Minibinder variants against a Leucobacter RES domain-containing protein

Target, a RES domain-containing protein from Leucobacter: MPEALRLYRCYPRTAGARPGRPGHWSFVPRPQFHGRWDNSDLFDSWYFSRTAVGAIAESFYNKRRWIPEVFLTPAGEPRALAEFRYSGPGLIDLDDAAALVRLGVRPSEVVVQDLGVTQGIARRLFEADGDVRGGLSWWSSQMPSETSALLWSHGGQPPAGLELVGIQALGAEHPAVVEAAARLYREVG

Starting minibinder: MTELEIAKELFEIVSKRFMALQAEAFDKQGEDIIPASGGSVKLSEEAIALMVLFRQIYKRIKELEA

This is the structural model for those sequences.
């Protein structure tokens, strides 16, 4: 049997948040306009990394110094790293050269910072295969050693086949935070 | 020189250049240009191209270490 994918996501956890509400892992704001692959008229976008380090890099790369306050929500609660197991439909692999040739997508277009280009690609791929594929797989523009995943869903619901494994509080001392900061040349503390 | 050693040398060259371009972009844009909740640091076309190469070399290194 194919092994389920392990996925990671950082989010601004609120203790006691109810499912589907802000601060809960099962919430994404809608509509979505600013994500690389967002097409809110067609699907909800759920972004992950295949690694804890990758998820942290994607969440905190815009902070030059990773002081303890960076890892708190405005309410003063620790931000969280959620770990998931994904056993839904397979992902379109934008890291595979043969796939890119078939799709008419250049590798630079996968990571370009032009949302018209990237969201247009995602729209085209969803319209072609959205009912048989679970989303996209590509690599992180913030830490290109790490693989990223987008899962599609509808109606504000979590993607099918996604199972929460666990949630960890983040802080400057968290091993994955220390590793991500080191690889991005960020000061910690 | 093994293929792995060559790949690691290439990785070091490419990653240093990419990190330098990324750091330069961050310095020019800072927190004032990139709100805490806002967009990504804008990278040059050179940095984007190096990111692709960076990924390919990294994947090869992992294959050779497996």
């Amino acid at each position: 049997m194919p092994e389920a994918l392990r996925l990671y996501r950082c989010y601004p956890r609120t203790a006691g948040a109810r499912p589907g509400r802000p601060g809960h892992w099962s919430f994404v704001p809608r509509p979505q306009f600013h994500g690389r692959w967002d097409n809110s008229d067609l699907f909800d976008s759920w972004y992950f990394s295949r690694t804890a380090v990758g998820a942290i890099a994607e969440s905190f790369y815009n902070k030059r110094r990773w002081i303890p306050e960076v890892f708190l929500t405005p309410a003063g609660e620790p931000r969280a790293l959620a770990e998931f197991r994904y056993s839904g439909p397979g992902l379109i692999d934008l890291d595979d050269a043969a796939a890119l040739v078939r799709l008419g997508v250049r590798p630079s277009e996968v990571v370009v910072q032009d949302l018209g280009v990237t969201q247009g690609i995602a729209r085209r791929l969803f319209e072609a295969d959205g009912d048989v594929r679970g989303g996209l797989s590509w690599w992180s523009s913030q830490m290109p050693s790490e693989t990223s995943a987008l899962l599609w869903s509808h109606g504000g619901q979590p993607p099918a086949g996604l199972e929460l494994v666990g949630i960890q509080a983040l802080g400057a001392e968290h091993p994955a935070v220390v590793e991500a900061a080191a690889r991005l040349y960020r000061e910690v503390g | 020189m093994t293929e792995l050693e060559i790949a690691k040398e290439l990785f070091e060259i490419v990653s240093k250049r990419f990190m330098a371009l990324q750091a330069e972009a961050f310095d020019k844009q800072g927190e004032d240009i990139i709100p805490a909740s806002g967009g990504s640091v804008k990278l040059s076309e050179e940095a984007i191209a190096l990111m692709v190469l960076f990924r390919q070399i990294y994947k090869r290194i992992k294959e050779l270490e497996a």

Every structure and every effect on binding reported here was computed, not measured.

Candidate 1. Phe26 to Lys, in the binder's first helix, was predicted to be deleterious. The phenyl ring had rested against target Asn62 and Arg64, whereas the lysine variant could not be placed reliably on the target. Replacing a nonpolar contact with a positive charge beside an arginine may explain the result. The starting design remained the parent sequence, the best so far and the basis for the next mutation.

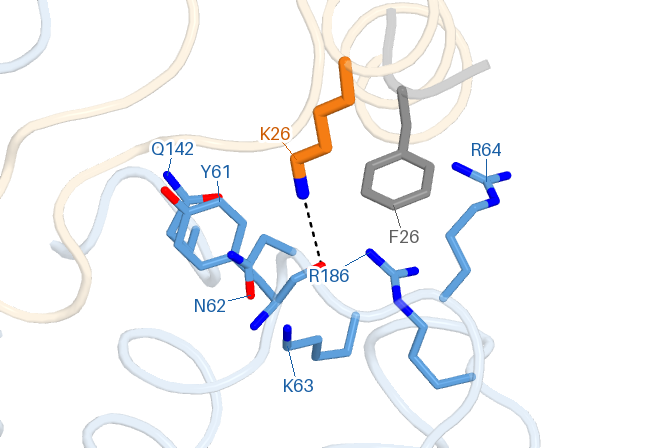
Binder Phe26 to Lys, with the old side chain in gray, the new one in orange, and target Tyr61, Asn62, Lys63, Arg64, Gln142 and Arg186 in blue. Only one of the repeated predictions is pictured each time, with dashes for its possible hydrogen bonds; the discussion ignores those that don't recur across predictions.

Candidate 2. Phe54 to Asp, in the second helix, was predicted to be neutral and was not kept. Aspartate touched target Pro144 as the ring had, suggesting that this contact did not need an aromatic group. Binder Gln22 gained a hydrogen bond to target Arg186, while the backbones of binder Val41 and Leu43 lost theirs to target Gln113.

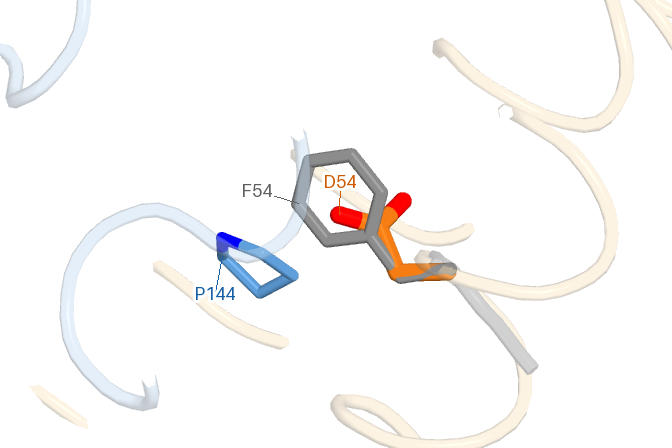
Binder Phe54 to Asp, beside target Pro144.

Candidate 3. Changing Lys28 to Ala in the first helix left computed binding about the same. Neither side chain made a lasting contact with the target, which probably explains why the charge was dispensable. The parent sequence was unchanged.

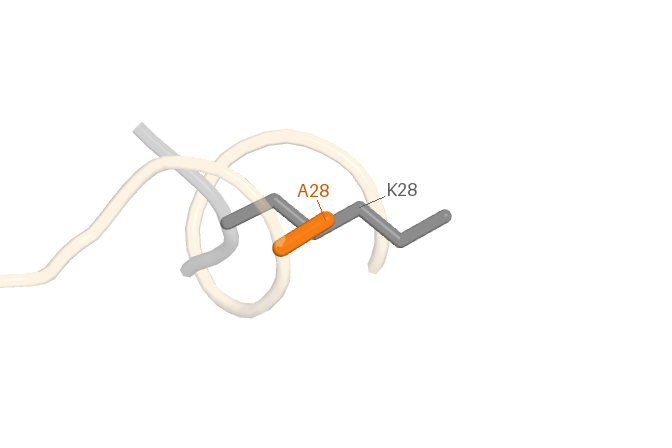
Binder Lys28 to Ala, with no target residue near enough to be drawn.

Candidate 4. Arg55 to Pro, in the second helix, was predicted to destabilize the complex and was discarded. On the target, the arginine had formed a salt bridge with Asp95, lain against Trp139, and hydrogen-bonded to Thr147 and the backbone of Pro144 and Ser145. The variant gave no trustworthy bound structure. Proline cannot supply those polar interactions and may also have distorted the helix.

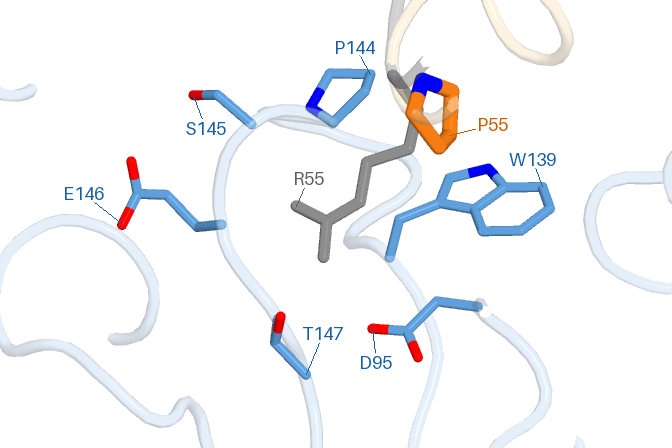
Binder Arg55 to Pro, with target Asp95, Trp139 and Pro144 through Thr147.

Candidate 5. With Gln22 to Phe in the first helix, the binder was predicted to bind more weakly. Glutamine had only grazed target Ser141, Gln142 and Leu184, and the variant's placement was uncertain, so the contacts did not explain the loss. A rigid ring may have fitted poorly where a flexible amide had sat. Gln22 stayed.

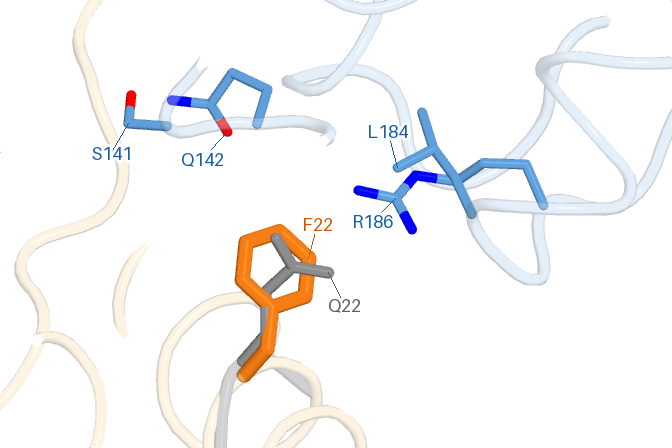
Binder Gln22 to Phe, overlaid on the parent's pose near target Ser141, Gln142, Leu184 and Arg186.

Candidate 6. Asp27 to Gln in the first helix and Leu43 to Asn in the connecting loop together gave a predicted loss, and neither was kept. Asp27 had formed a salt bridge with target Arg64, and Leu43 had met target Gln113 through packing and a backbone hydrogen bond. No reliable arrangement emerged for the variant. The missing charge, the missing nonpolar surface or both could have been responsible.

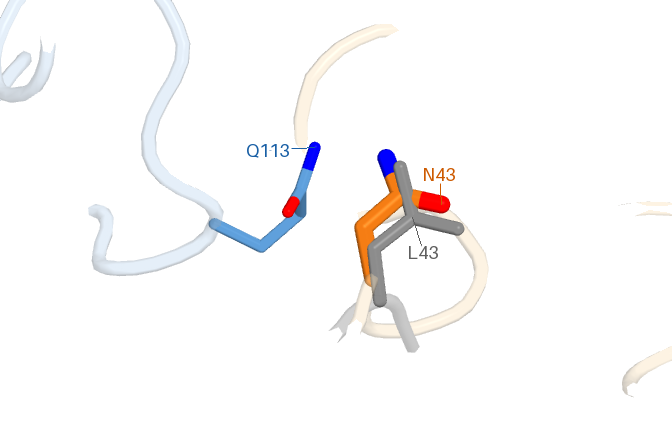
Binder Leu43 to Asn, beside target Gln113.

Candidate 7. Ile34 to Thr in the loop and Phe54 to Ala in the second helix were jointly predicted to be neutral, so the parent sequence stood. Either residue at position 34 just brushed target Asn62, and alanine still reached target Pro144, again suggesting that the ring added little. Binder Ile48 gained packing against target Ser108, while hydrogen bonds to target Gln113 and Ser145 were lost.

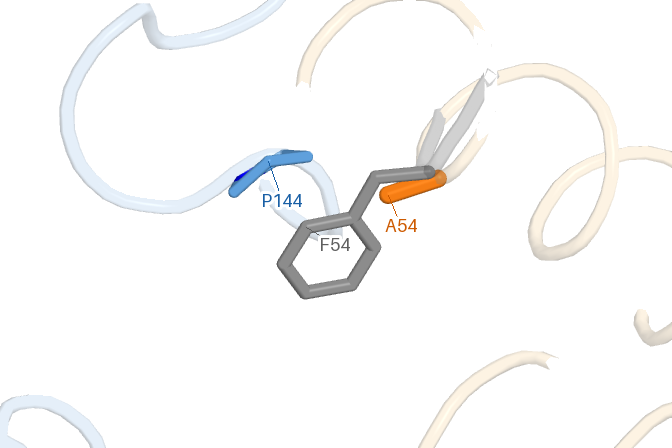
Binder Phe54 to Ala, beside target Pro144.

Candidate 8. Met51 to Asn, in the second helix, gave a large predicted gain and entered the parent sequence. Methionine had lain against target Val111, Ser141 and Pro144. Asparagine kept the packing with Val111 and Pro144 and added hydrogen bonds to target Trp139 and the Ser141 backbone. Its short amide apparently satisfied polar groups that methionine had merely covered. Binder Gln22 also gained packing against target Tyr61 and a hydrogen bond to the backbone of target Gln142.

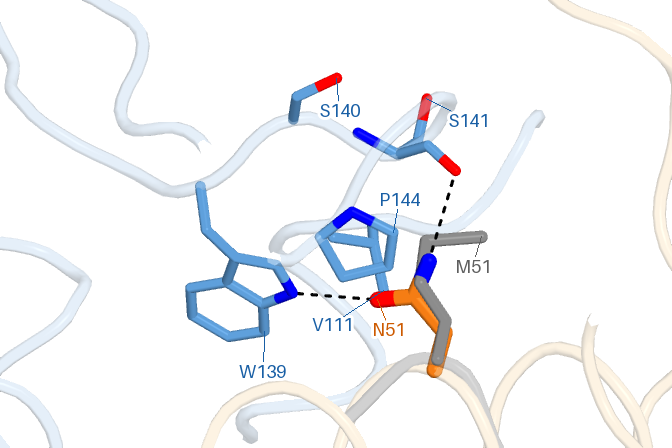
Binder Met51 to Asn, among target Val111, Trp139, Ser140, Ser141 and Pro144.

Candidate 9. Met19 to Tyr in the first helix, combined with Ser37 to Phe in the loop, was predicted to be beneficial, and both were carried forward. Methionine had touched target Tyr185, while the broader tyrosine also reached target Met143 and Leu184. Position 37 gave up a backbone hydrogen bond with target Gly35 and found no consistent partner in this model. Wider packing at position 19 was a plausible cause, but the mutations were not tested separately.

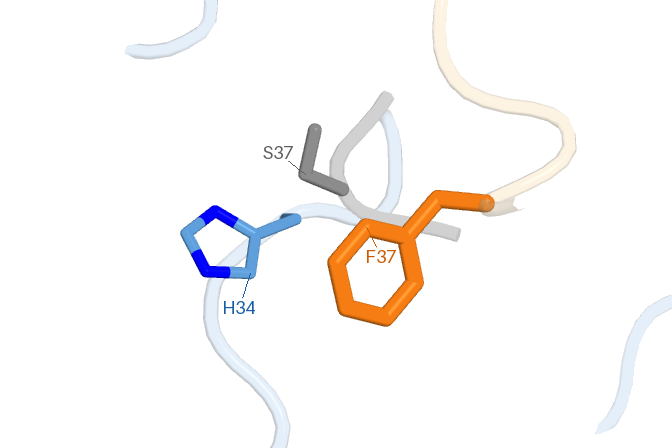
Binder Ser37 to Phe near target His34, with the old binder overlaid on the new pose.

Candidate 10. When Phe26 was changed to Ile in the first helix, computed binding went up, and this became the parent sequence. The ring had contacted target Asn62, Lys63, Arg64 and Arg186; isoleucine contacted Tyr61, Asn62 and Arg64. Binder Glu31 gained backbone hydrogen bonds to target Asn62 and Lys63. A smaller side chain that was still nonpolar may have let the binder's loop settle against this stretch of the target.

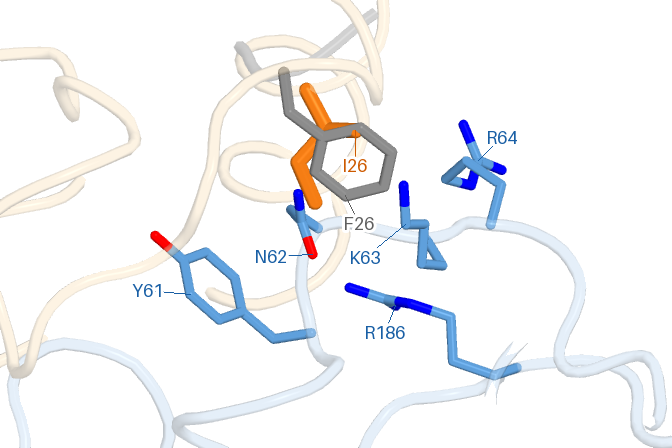
Binder Phe26 to Ile, with target Tyr61 through Arg64 and Arg186.

Candidate 11. Tyr19 to Phe, in the first helix, made no clear difference to predicted binding and was not adopted. Tyrosine lay against target Leu184 and Tyr185 in the current parent, and phenylalanine covered these along with Met143. Some contacts of the binder's loop shifted, but the hydroxyl group itself appeared unimportant.

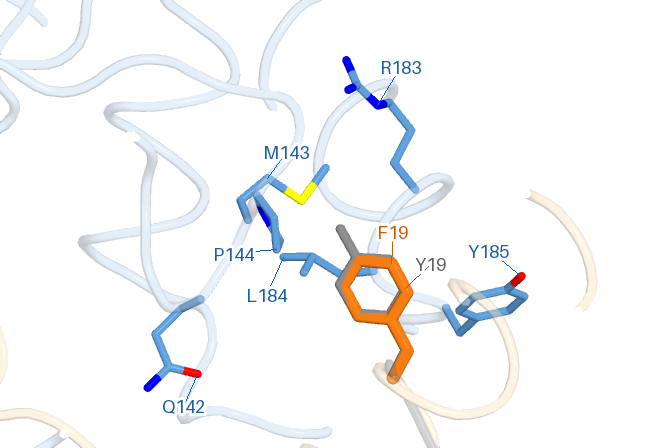
Binder Tyr19 to Phe, with target Gln142 through Pro144 and Arg183 through Tyr185.

Candidate 12. Arg55 to Asp, in the second helix, was predicted to be deleterious. Aspartate still touched target Trp139 but lost the hydrogen bonds to target Pro144, Ser145 and Thr147. In place of the salt bridge, it put a negative charge close to target Asp95, where repulsion probably added to the cost. Arg55 was retained.

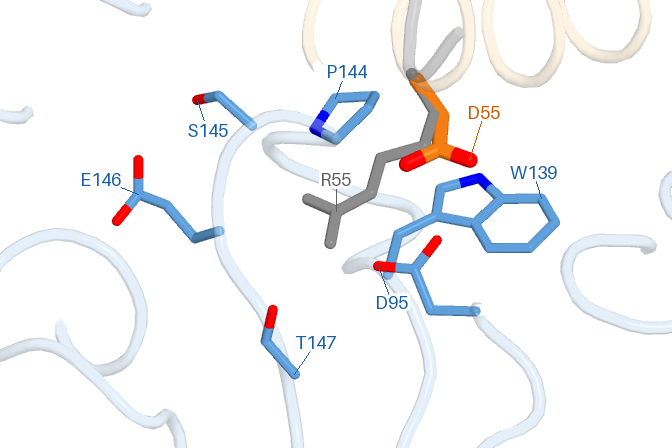
Binder Arg55 to Asp, with target Asp95, Trp139 and Pro144 through Thr147.

Candidate 13. Gln22 to Trp and Ile26 to Trp in the first helix, with Tyr58 to Gly in the second, produced a large predicted loss and were dropped. Gln22 had hydrogen-bonded to target Gln142 and Arg186, Ile26 had fitted against target Tyr61, Asn62 and Arg64, and Tyr58 had covered target Ser145. How the variant would sit was unresolved. The indoles may have crowded the interface and glycine may have loosened the helix, but their effects could not be separated.

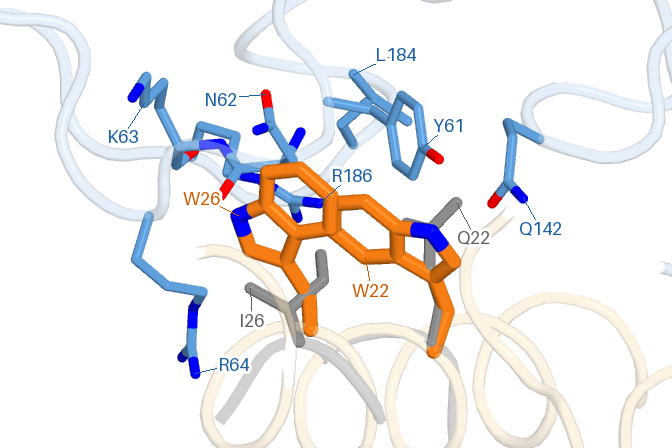
Binder Gln22 to Trp and Ile26 to Trp, overlaid on the parent's pose near target Tyr61 through Arg64, Gln142, Leu184 and Arg186.

Candidate 14. Ile26 to Leu in the first helix, Val41 to Ile in the loop and Arg55 to Val in the second helix were together predicted to destabilize the complex. Leu26 lacked isoleucine's contact with target Tyr61, and Ile41 touched that tyrosine without valine's backbone hydrogen bond. Val55 kept only the packing against target Trp139. Losing the arginine's polar network was a likely contributor, in line with candidates 4 and 12, though it was not isolated here. The parent sequence stood.

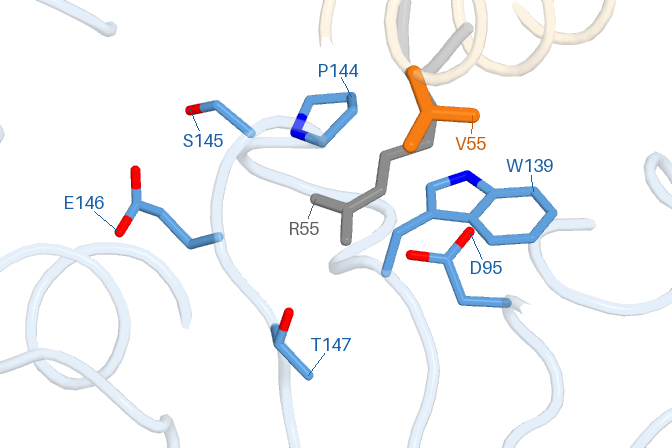
Binder Arg55 to Val, with target Asp95, Trp139 and Pro144 through Thr147.

Candidate 15. With Phe37 to His and Gly38 to Pro in the loop, plus Asn51 to Ser in the second helix, computed binding went down. In the parent, Phe37 by now nestled among target Tyr47, Phe48, Glu58 and Ser148; histidine instead made a backbone hydrogen bond to target Tyr61. Proline exchanged glycine's backbone bonds to target Arg36 and Glu58 for packing against Gly35 and Arg36 and a bond to Gln113. Ser51 offered only a backbone bond to target Trp139. Either the rearranged loop or the shorter side chain at 51 could explain the result, and none of the mutations was kept.

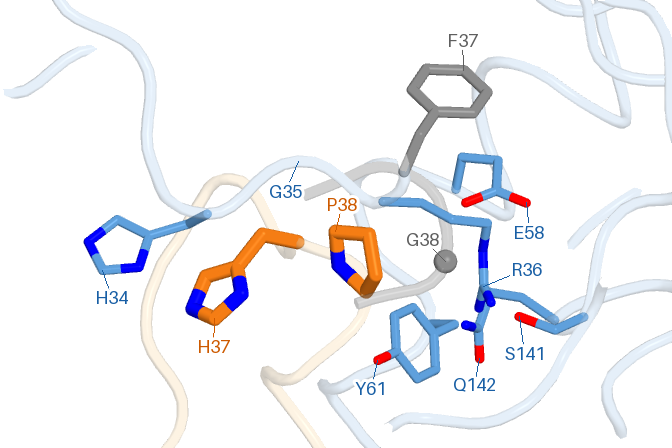
Binder Gly38 to Pro and Phe37 to His, with target His34 through Arg36, Glu58, Tyr61, Ser141 and Gln142.

Candidate 16. Phe18 to Met, in the first helix, gave a predicted loss and was set aside. Both side chains touched target Pro144, so the local contacts did not explain it. A flat ring may suit the proline better than a flexible chain does. Farther away, hydrogen bonds disappeared between binder Gln22 and target Arg186, and between binder Glu31 and target Asn62 and Lys63.

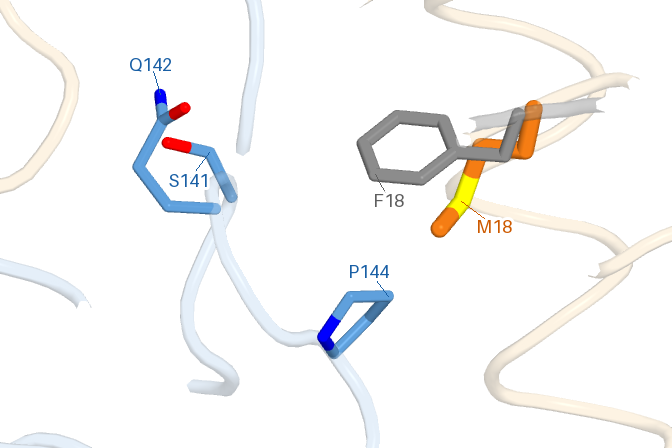
Binder Phe18 to Met, with target Ser141, Gln142 and Pro144.

Candidate 17. Pro35 to Arg, in the loop, was predicted to be neutral, and proline stayed. It had leaned on target Asn62, whereas arginine found no persistent partner. Binder Ile34 and Gly39 picked up contacts with that asparagine, which may have compensated.

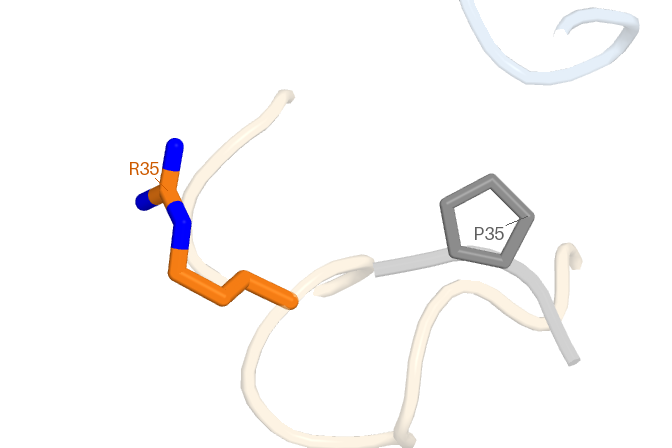
Binder Pro35 to Arg, with the old binder overlaid on the new pose and no target residue near enough to be drawn.

Candidate 18. With Ser40 to Gly and Val41 to Ile in the loop and Phe54 to Ala in the second helix, the binder was predicted to bind more tightly, and all three were kept. Local contacts changed little. Position 40 still skimmed target Tyr61, Ile41 preserved valine's packing and backbone hydrogen bond there, and Ala54 kept target Pro144 but lost Ser145. Elsewhere, binder Asp32, Pro35 and Ala36 gained contacts with target Asn62, His34 and Glu58, respectively, while binder Ile33 and Gly38 lost backbone hydrogen bonds. Glycine's flexibility may have allowed a better loop fit, but no single mutation could be credited.

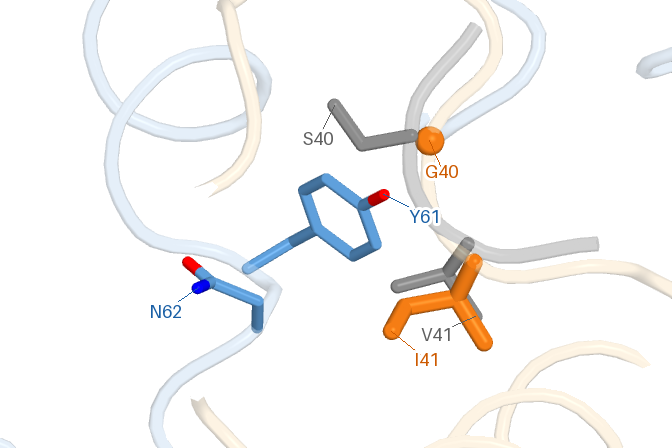
Binder Val41 to Ile and Ser40 to Gly, beside target Tyr61 and Asn62.

Candidate 18 was the best design overall, with a large predicted gain over the start: MTELEIAKELFEIVSKRFYALQAEAIDKQGEDIIPAFGGGIKLSEEAIALNVLARQIYKRIKELEA

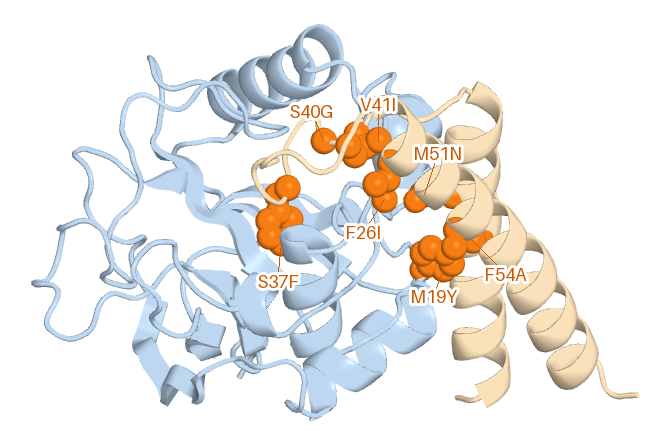
The whole final complex, with the target in pale blue, the binder in pale orange and the side chains that differ from the start as orange spheres.

In the binder's second helix, the predictions favored specific polar side chains. Asn51, the most beneficial single mutation, hydrogen-bonded to target Trp139 and the backbone of Ser140 and Ser141. Arg55 linked target Asp95 to the segment from Pro144 to Thr147, and every candidate that replaced it fared worse. Binder Lys59 also paired with Asp95, though it was never varied. Position 54 needed no large side chain.

In the first helix, they favored phenylalanine at 18 against target Pro144, glutamine at 22 toward target Gln142 and Arg186, and a compact, nonpolar isoleucine at 26 against target Tyr61, Asn62 and Arg64. Tyrosine and phenylalanine served about equally at 19, over target Leu184 and Tyr185. Binder Asp27 complemented target Arg64, although its contribution was not isolated.

The binder's loop used many backbone hydrogen bonds, with Phe37 among target Tyr47, Phe48 and Trp138, Ile41 against target Tyr61, and Leu43 against target Gln113. Support for those residues and for Gly40 came only from combined mutations. The predictions argued against proline or a negative charge at 55, lysine at 26, bulky aromatics at 22, and methionine at 18 or 51.